# Side-chain swaps in a minibinder against a HIT domain-containing protein

The target was a HIT domain-containing protein.

Target sequence: MDCVFCREDGGEVLWKDDAVRVVLATTETDYPGFCRVIWHAHVAEFSDLDEAERAHLMRIVYAVEKAVRRVMQPTKVNLASLGNQVPHVHWHVIPRFSNDAHYPQPIWAPRQRSVSDALLRLRAAQATLLHNAVHEEIEQAVSGGRA

Starting binder sequence: GKEKYVKELKKILKKFNISEEHQKAMLRIFKIFYDEVQKIKKEGKDDADEKIKKLFEDTFHTFKGFAKFAFGGKNLDDMKEMLKEIKKLLKKVL

A model of the two together, with the target as the first chain:
């Protein structure tokens, strides 16, 4: 299997079910709290999922965004699918701060400024609460959808 | 040393009924602050005061964000009082 998301988790697993996993993107050291929501099966495009699968994926993305927002208290959350480098359905959920390395540009643009190691470690300390917060938000999203 | 201030922070967090999980994260934030202050002072460069001011602001902002998360929009007066006590503690390190 040549796809990195097929061979590996893609980060520290915060939550998973039979179809999808939420990971903390630990290699993105400029962005503590950066999460990815990764479909398990190798499916290239969002529109290749059926209606129920798309709804489930986006319910999880929404729950993760709520968790990241509460825990990290960012200036803004970025949501992006993309996938040119890894054509396997996944969504990026990125806490953005007005003083982060790239603000207001996307994180894939040229760096705008340096960020101190201390500030990154402070943000990483906040991110330690994402495991529980992601579980809480997903449980609420699943329960609310069935009520 | 650092342990004196860690004990003071634990006292504050217990006073305001902060959970063990949240206490661990807040203690980690404080330890990062303490160690970085000592590093800046030891280096003794001309911009030390500027760096410490920036670090203090970043650290207190981090505590504010965390407090909003921990209190979940409830007990706002208690949250503000806790943050006042934390701010005083951070100033003692300086």
């Amino acid at each position: 299997m040549d796809c990195v998301f097929c061979r590996e988790d893609g980060g520290e697993v915060l939550w998973k079910d039979d179809a999808v996993r939420v990971v903390l993107a630990t290699t993105e050291t400029d962005y503590p709290g950066f999460c990815r929501v990764i479909w398990h099966a190798h499916v290239a495009e969002f529109s290749d999922l059926d209606e129920a699968e798309r709804a489930h994926l986006m319910r999880i993305v929404y729950a993760v965004e709520k968790a990241v927002r509460r825990v990290m208290q960012p200036t803004k959350v970025n949501l992006a699918s993309l996938g040119n480098q890894v054509p396997h359905v996944h969504w990026h959920v990125i806490p953005r701060f007005s003083n982060d390395a790239h603000y207001p540009q996307p994180i894939w643009a040229p760096r705008q400024r340096s960020v101190s190691d201390a500030l990154l470690r402070l943000r990483a300390a906040q991110a330690t609460l994402l495991h529980n917060a992601v579980h809480e938000e997903i449980e609420q999203a699943v329960s609310g959808g069935r009520a | 040393g650092k342990e004196k201030y860690v004990k003071e922070l634990k006292k504050i967090l217990k006073k305001f009924n902060i959970s063990e999980e949240h206490q661990k994260a807040m203690l980690r934030i404080f330890k990062i602050f303490y160690d970085e202050v000592q590093k800046i002072k030891k280096e003794g460069k001309d911009d030390a005061d500027e760096k410490i001011k920036k670090l203090f602001e970043d650290t207190f902002h981090t505590f504010k964000g965390f407090a909003k998360f921990a209190f979940g929009g409830k007990n706002l007066d208690d949250m503000k009082e806790m943050l006042k006590e934390i701010k005083k503690l951070l100033k003692k390190v300086l």

All structures and outcomes described here were computed, and none was measured.

## 1. R28A, T62V and F69Y

In the starting binder, R28 on helix 2 lay against target A125. On helix 3, T62 met target Q126, and F69 covered target R70, V71, L129 and A133. The binder with R28A, T62V and F69Y was expected to bind more avidly than the start, and became the incumbent.

A28 only grazed A125, V62 stayed against Q126, and Y69 kept the old ring's partners except A133. These contacts did not explain the gain, and no single swap could be credited.

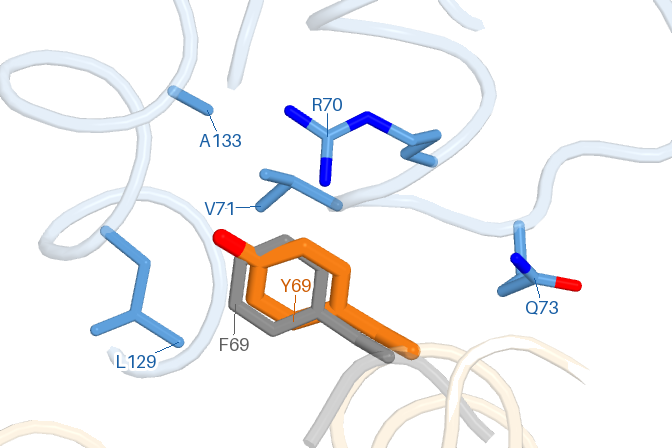
F69Y beside target R70, V71, L129 and A133, with the old side chain gray, the new one orange and target residues blue. In every panel, a dashed line is a polar contact in that particular model; the text counts only contacts that most of the models share.

## 2. V62W and F66M

On helix 3, V62 touched target Q126 and F66 touched target L129. Incorporating V62W and F66M was predicted to reduce affinity sharply, and the incumbent stood.

W62 contacted target Q73 and Q126 and hydrogen-bonded to the backbone of target V71, while M66 left L129. New polar contacts included a salt bridge from binder D58 to target R123, but binder E21 lost its hydrogen bond to target N132, and binder K68 left Q73. The bulky indole may have shifted the pose.

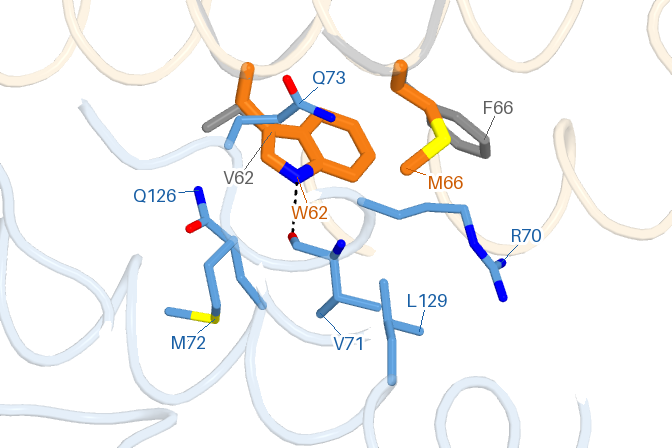
V62W and F66M near target V71, Q73, Q126 and L129, with the old binder superimposed on the new pose.

## 3. D58W and Y69M

D58 on helix 3 rested against target L119, and Y69 against target R70, V71 and L129. With D58W and Y69M in place, predicted binding was far weaker than for the incumbent, and neither swap was kept.

W58 still met L119, but M69 no longer reached L129. Binder K68 lost target Q73, while binder F66 gained target Q126. Removing the broad aromatic face at position 69 was a plausible cause, although the tryptophan could also have contributed.

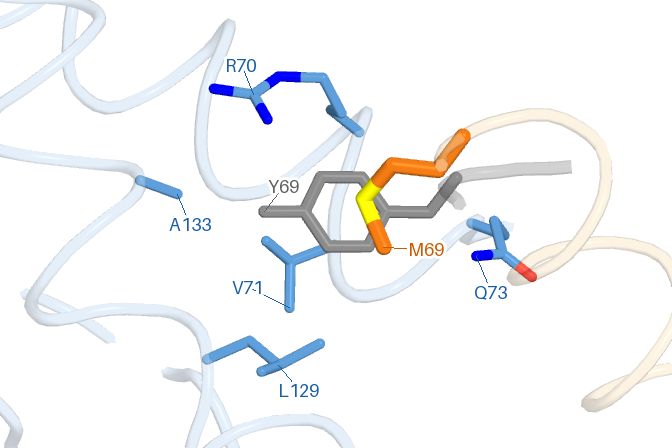
Y69M with target R70, V71, Q73 and L129.

## 4. A25S, E36D and L55G

On helix 2, A25 touched target L129, while E36 touched target A118 and formed a salt bridge with target R121. L55 on helix 3 brushed A118. The binder with A25S, E36D and L55G was expected to bind much less avidly than the incumbent, and was set aside.

S25 kept L129 and added a hydrogen bond to target T128, but the shorter D36 lost the salt bridge, and G55 made no lasting contact. The missing ion pair may have mattered, as may glycine's tendency to destabilize helices.

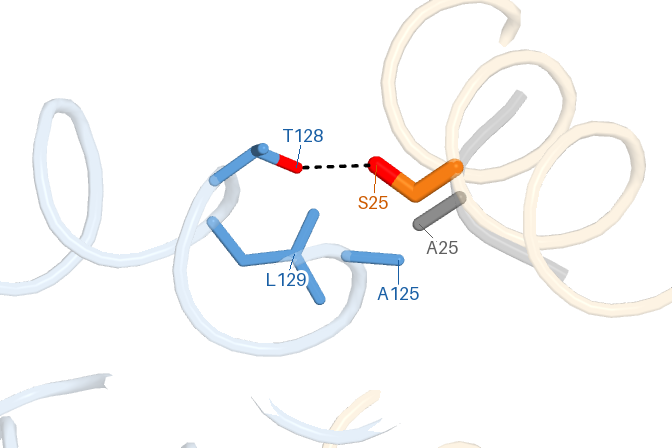
A25S with target A125, T128 and L129.

## 5. F66L

The ring of F66 on helix 3 lay against target L129. Incorporating F66L was predicted to boost affinity, and this variant became the incumbent.

L66 contacted target Q126 instead. Because the swap was made alone, the gain belonged to it. Leucine remained hydrophobic while taking up less room, which perhaps let helix 3 settle more comfortably against the target helix.

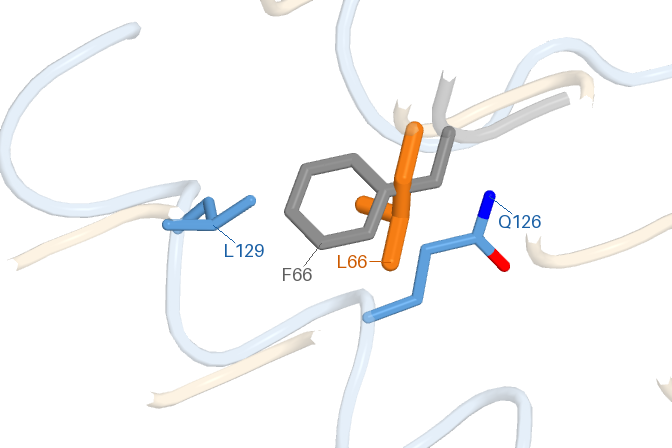
F66L with target Q126 and L129.

## 6. I29Y, I32V and Y69M

On helix 2, I29 contacted target L122 and A125, and I32 contacted target R121 and L122. Binder Y69 covered target R70, V71 and L129. With I29Y, I32V and Y69M in place, modelled binding was much weaker than for the incumbent, which was retained.

Y29 met L122 and target Q126, V32 added target A118, and M69 kept the tyrosine's partners. However, binder L66 lost Q126 and binder D58 lost target L119. The larger Y29 may have displaced helix 3, although Y69M, shared with variant 3, was also suspect.

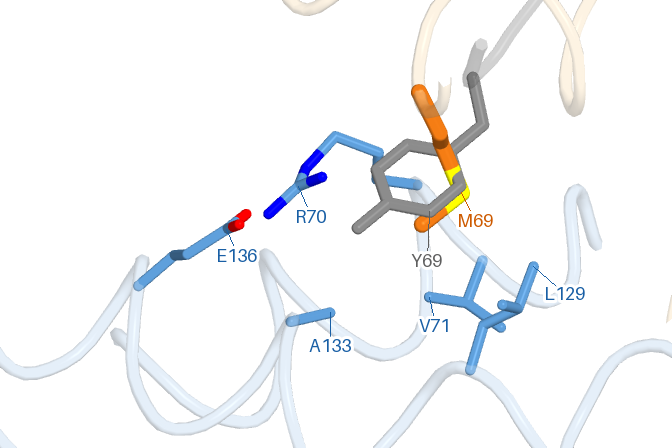
Y69M with target R70, V71, L129 and A133.

## 7. V62N

V62 on helix 3 sat against target Q126. The binder with V62N was expected to bind far less avidly than the incumbent, and the swap was dropped.

N62 kept that contact and formed hydrogen bonds to Q126 and the backbone of target L122. These bonds may not have repaid the cost of stripping water from the amide, and asparagine also lacked valine's compact, β-branched shape.

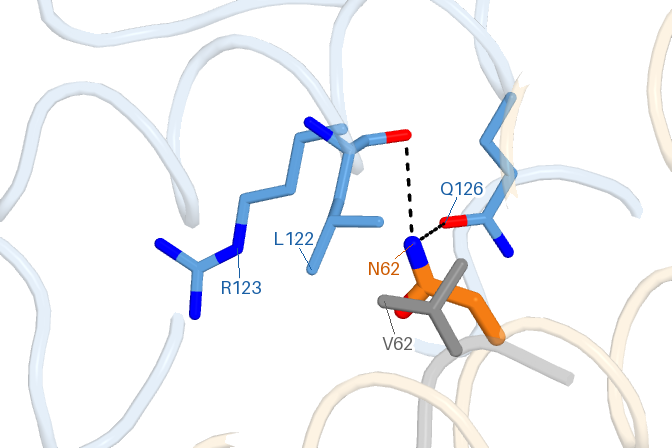
V62N with target L122, R123 and Q126.

## 8. Y69R

Y69 on helix 3 spanned target R70, V71 and L129. Incorporating Y69R was predicted to reduce affinity greatly, so the tyrosine stayed.

R69 formed a salt bridge with target E136, but lost V71 and L129 and placed its positive charge close to R70. Repulsion and the loss of hydrophobic contact probably outweighed the new ion pair, consistent with a preference for an aromatic ring here.

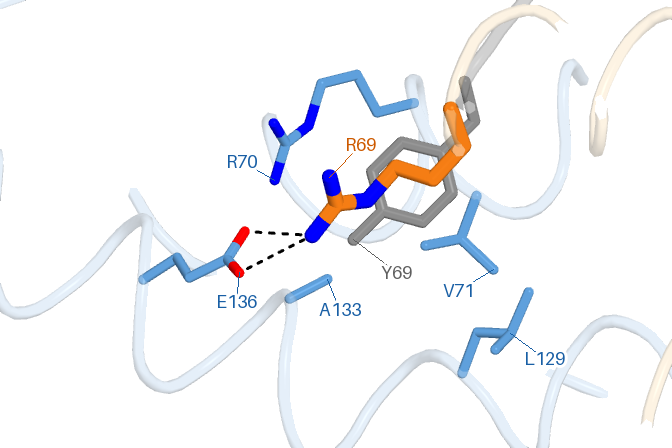
Y69R with target R70, V71, L129 and E136.

## 9. K54R

K54 on helix 3 made only glancing contact with N99 in a target loop. With K54R in place, predicted binding was about the same as for the incumbent, which remained unchanged.

R54 had no persistent partner on the target. A charge-preserving swap at the edge of the interface presumably had little to gain or lose.

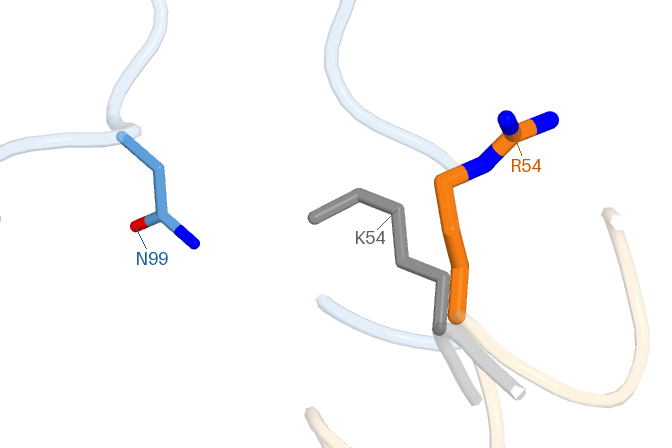
K54R with target N99.

## 10. T59F, L66Y and Y69F

Along helix 3, T59 grazed target L122, L66 met target Q126, and Y69 covered target R70, V71 and L129. The binder with T59F, L66Y and Y69F was expected to bind about as avidly as the incumbent, and did not replace it.

F69 retained only R70, while Y66 took over V71 and L129 and hydrogen-bonded to the V71 backbone. Binder F59 and V62 engaged L122 as binder I32 released it. The same hydrophobic surface thus appeared to be covered by different side chains, which could explain the tie.

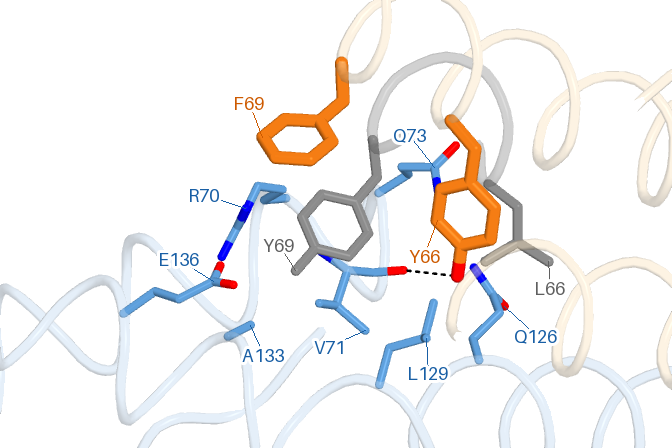
L66Y and Y69F with target R70, V71, Q126 and L129.

## 11. V62T

V62, against target Q126, was returned to the starting residue. Incorporating V62T was predicted to leave affinity essentially unaltered, and valine was retained.

T62 made the same contact. Threonine is polar but shaped like valine, so the contrast with asparagine suggested that shape mattered more than strict hydrophobicity. It also hinted that the gain in variant 1 came from the other swaps, although the background had since changed.

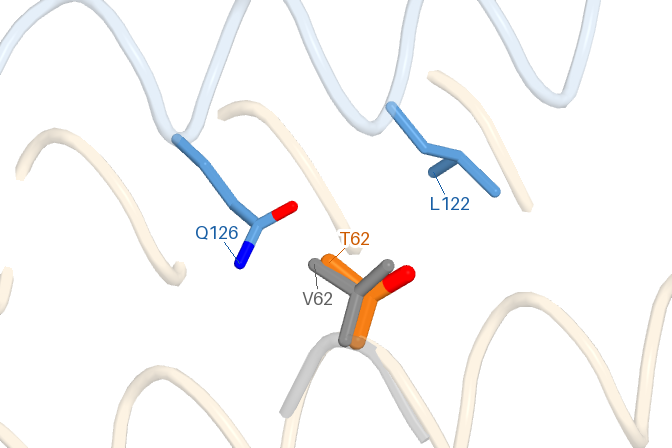
V62T with target L122 and Q126.

## 12. A25K, I29S and I32K

Along one face of helix 2, A25 met target L129, I29 met target L122 and A125, and I32 met target R121 and L122. With A25K, I29S and I32K in place, computed binding was far weaker than for the incumbent, and the swaps were discarded.

The binder could not be placed reliably on the target, so no new contacts could be assigned. Making this nonpolar stripe polar and charged probably removed a central docking surface.

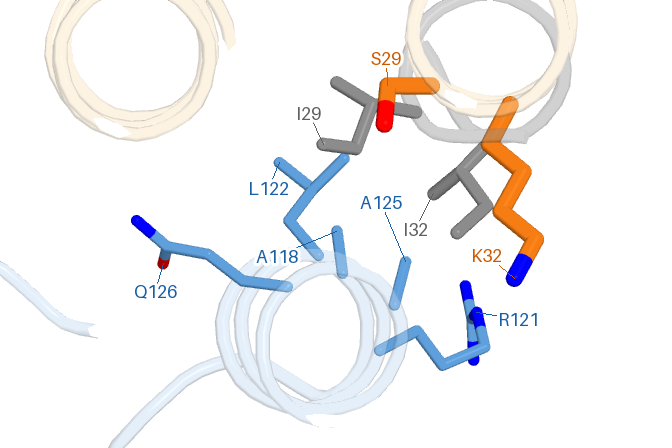
I29S and I32K with target R121, L122 and A125.

## 13. L55A, G65L and L66F

On helix 3, L55 lightly touched target A118 and L122, G65 skimmed target Q73, and L66 rested on target Q126. The binder with L55A, G65L and L66F was expected to bind much less avidly than the incumbent, and was not carried forward.

A55 lost steady contact, but L65 engaged Q73, F66 reached Q126 and target L129, and binder V62 gained L122. The contacts alone did not explain the decline. Reversing the favorable F66L swap probably contributed, though the other swaps could not be excluded.

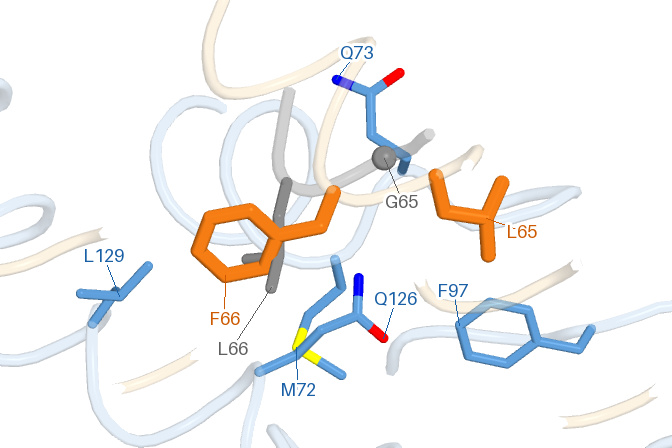
G65L and L66F with target Q73, Q126 and L129.

## 14. I29V and H61E

I29 on helix 2 contacted target L122 and A125, whereas H61 on helix 3 had no stable target partner. Incorporating I29V and H61E was predicted to boost affinity, and both swaps entered the incumbent.

V29 kept L122 but released A125, binder V62 gained L122, and E61 still lacked a steady contact. The smaller valine may have allowed a closer fit, or the glutamate may have complemented the site's arginines at a distance. Neither swap was tested alone.

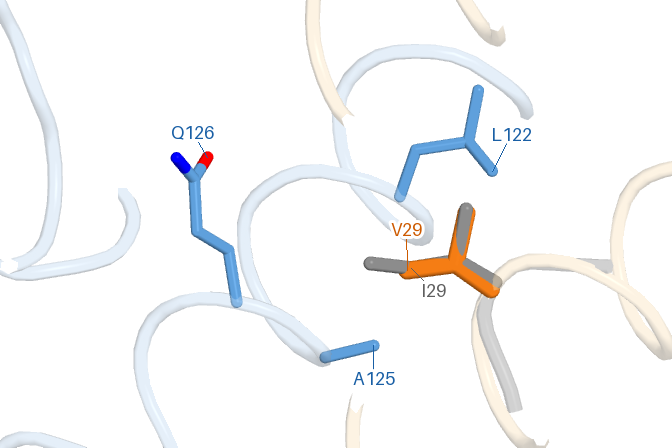
I29V with target L122, A125 and Q126.

## 15. A25M, A28S and E36W

On helix 2, A25 touched target L129, A28 grazed target A125, and E36 met target A118 while pairing with target R121. With A25M, A28S and E36W in place, predicted binding was much weaker than for the incumbent, which stood.

M25 added target T128, and S28 remained marginal. W36 lay against target D117 and A118 without the salt bridge, and binder V62 lost target L122. As in variant 4, losing the R121 ion pair was a likely but unisolated cause.

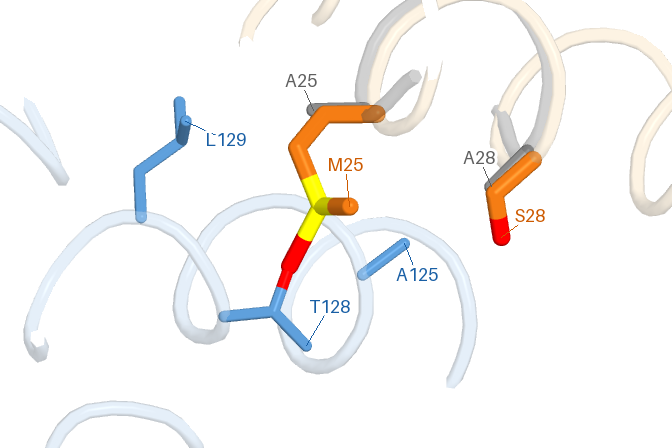
A25M and A28S with target A125, T128 and L129.

## 16. L55M, V62T and L76D

On helix 3, L55 brushed target A118 and L122, and V62 contacted target L122 and Q126. L76 on helix 4 made no sustained target contact. The binder with L55M, V62T and L76D was expected to bind about as avidly as the incumbent, and was not adopted.

M55 engaged A118 and L122 more fully, T62 preserved valine's contacts, and D76 stayed off the interface. Threonine again seemed an adequate substitute, while any benefit from methionine was apparently small or offset.

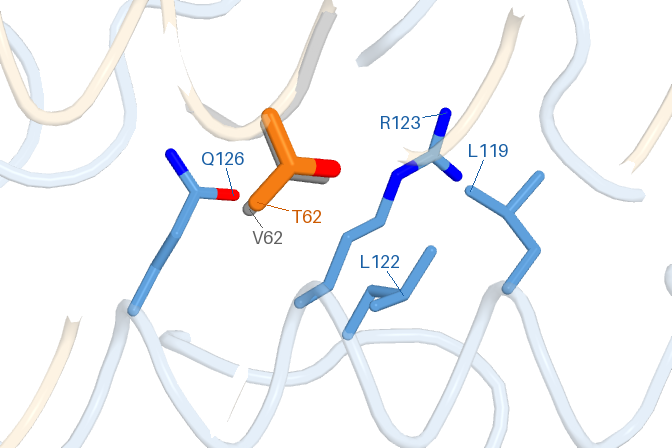
V62T with target L119, L122, R123 and Q126.

## 17. H22N and A25V

H22 and A25 on helix 2 both lay against target L129. Incorporating H22N and A25V was predicted to make little difference to affinity, and the incumbent was kept.

V25 maintained the L129 contact, whereas N22 only skimmed it. Binder Y69 gained target A133, and binder V62 lost target L122. These modest gains and losses may have cancelled.

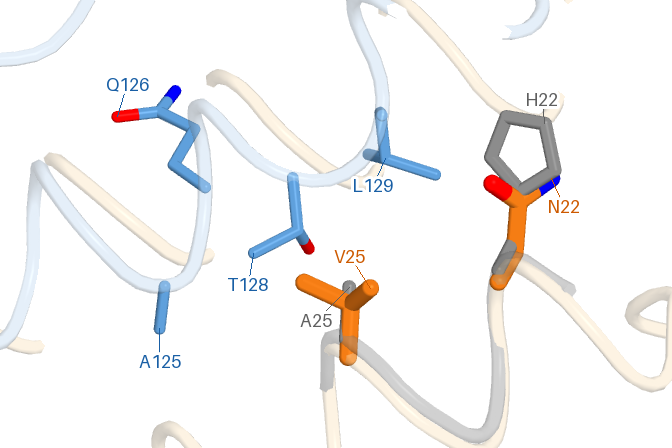
H22N and A25V with target A125, T128 and L129.

## The final design and the target's preferences

Variant 14 was the best design overall, with predicted binding far stronger than that of the start. It carried R28A, I29V, H61E, T62V, F66L and F69Y.

Final binder sequence: GKEKYVKELKKILKKFNISEEHQKAMLAVFKIFYDEVQKIKKEGKDDADEKIKKLFEDTFEVFKGLAKYAFGGKNLDDMKEMLKEIKKLLKKVL

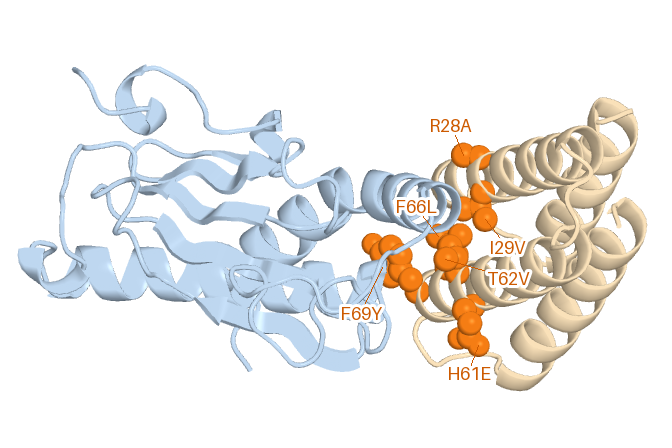
The whole final complex, with the target pale blue, the binder pale orange and side chains that differ from the start as orange spheres.

In the confidently modelled final interface, binder helices 2 and 3 lay along the helical target surface bearing L122, Q126 and L129. On helix 2, the predictions favored compact nonpolar residues, with A25 against target L129 and V29 and I32 against target L122. Binder H22 also touched L129. Glutamates flanked this stripe, E21 hydrogen-bonding to target N132 and E36 reaching target R121 for a salt bridge that aspartate did not make.

On helix 3, the predictions favored valine or threonine at position 62, leucine over phenylalanine at 66, and an aromatic ring at 69, where tyrosine covered target R70, V71 and L129. Binder D58 and K68 added contacts with target L119 and Q73, respectively.

The clearest swaps to avoid were asparagine at 62 and arginine at 69, each of which greatly weakened predicted binding despite new polar contacts. Tryptophan at 62, methionine at 69, loss of glutamate at 36 and a polar helix 2 stripe were also disfavored, although that evidence came only from combined swaps.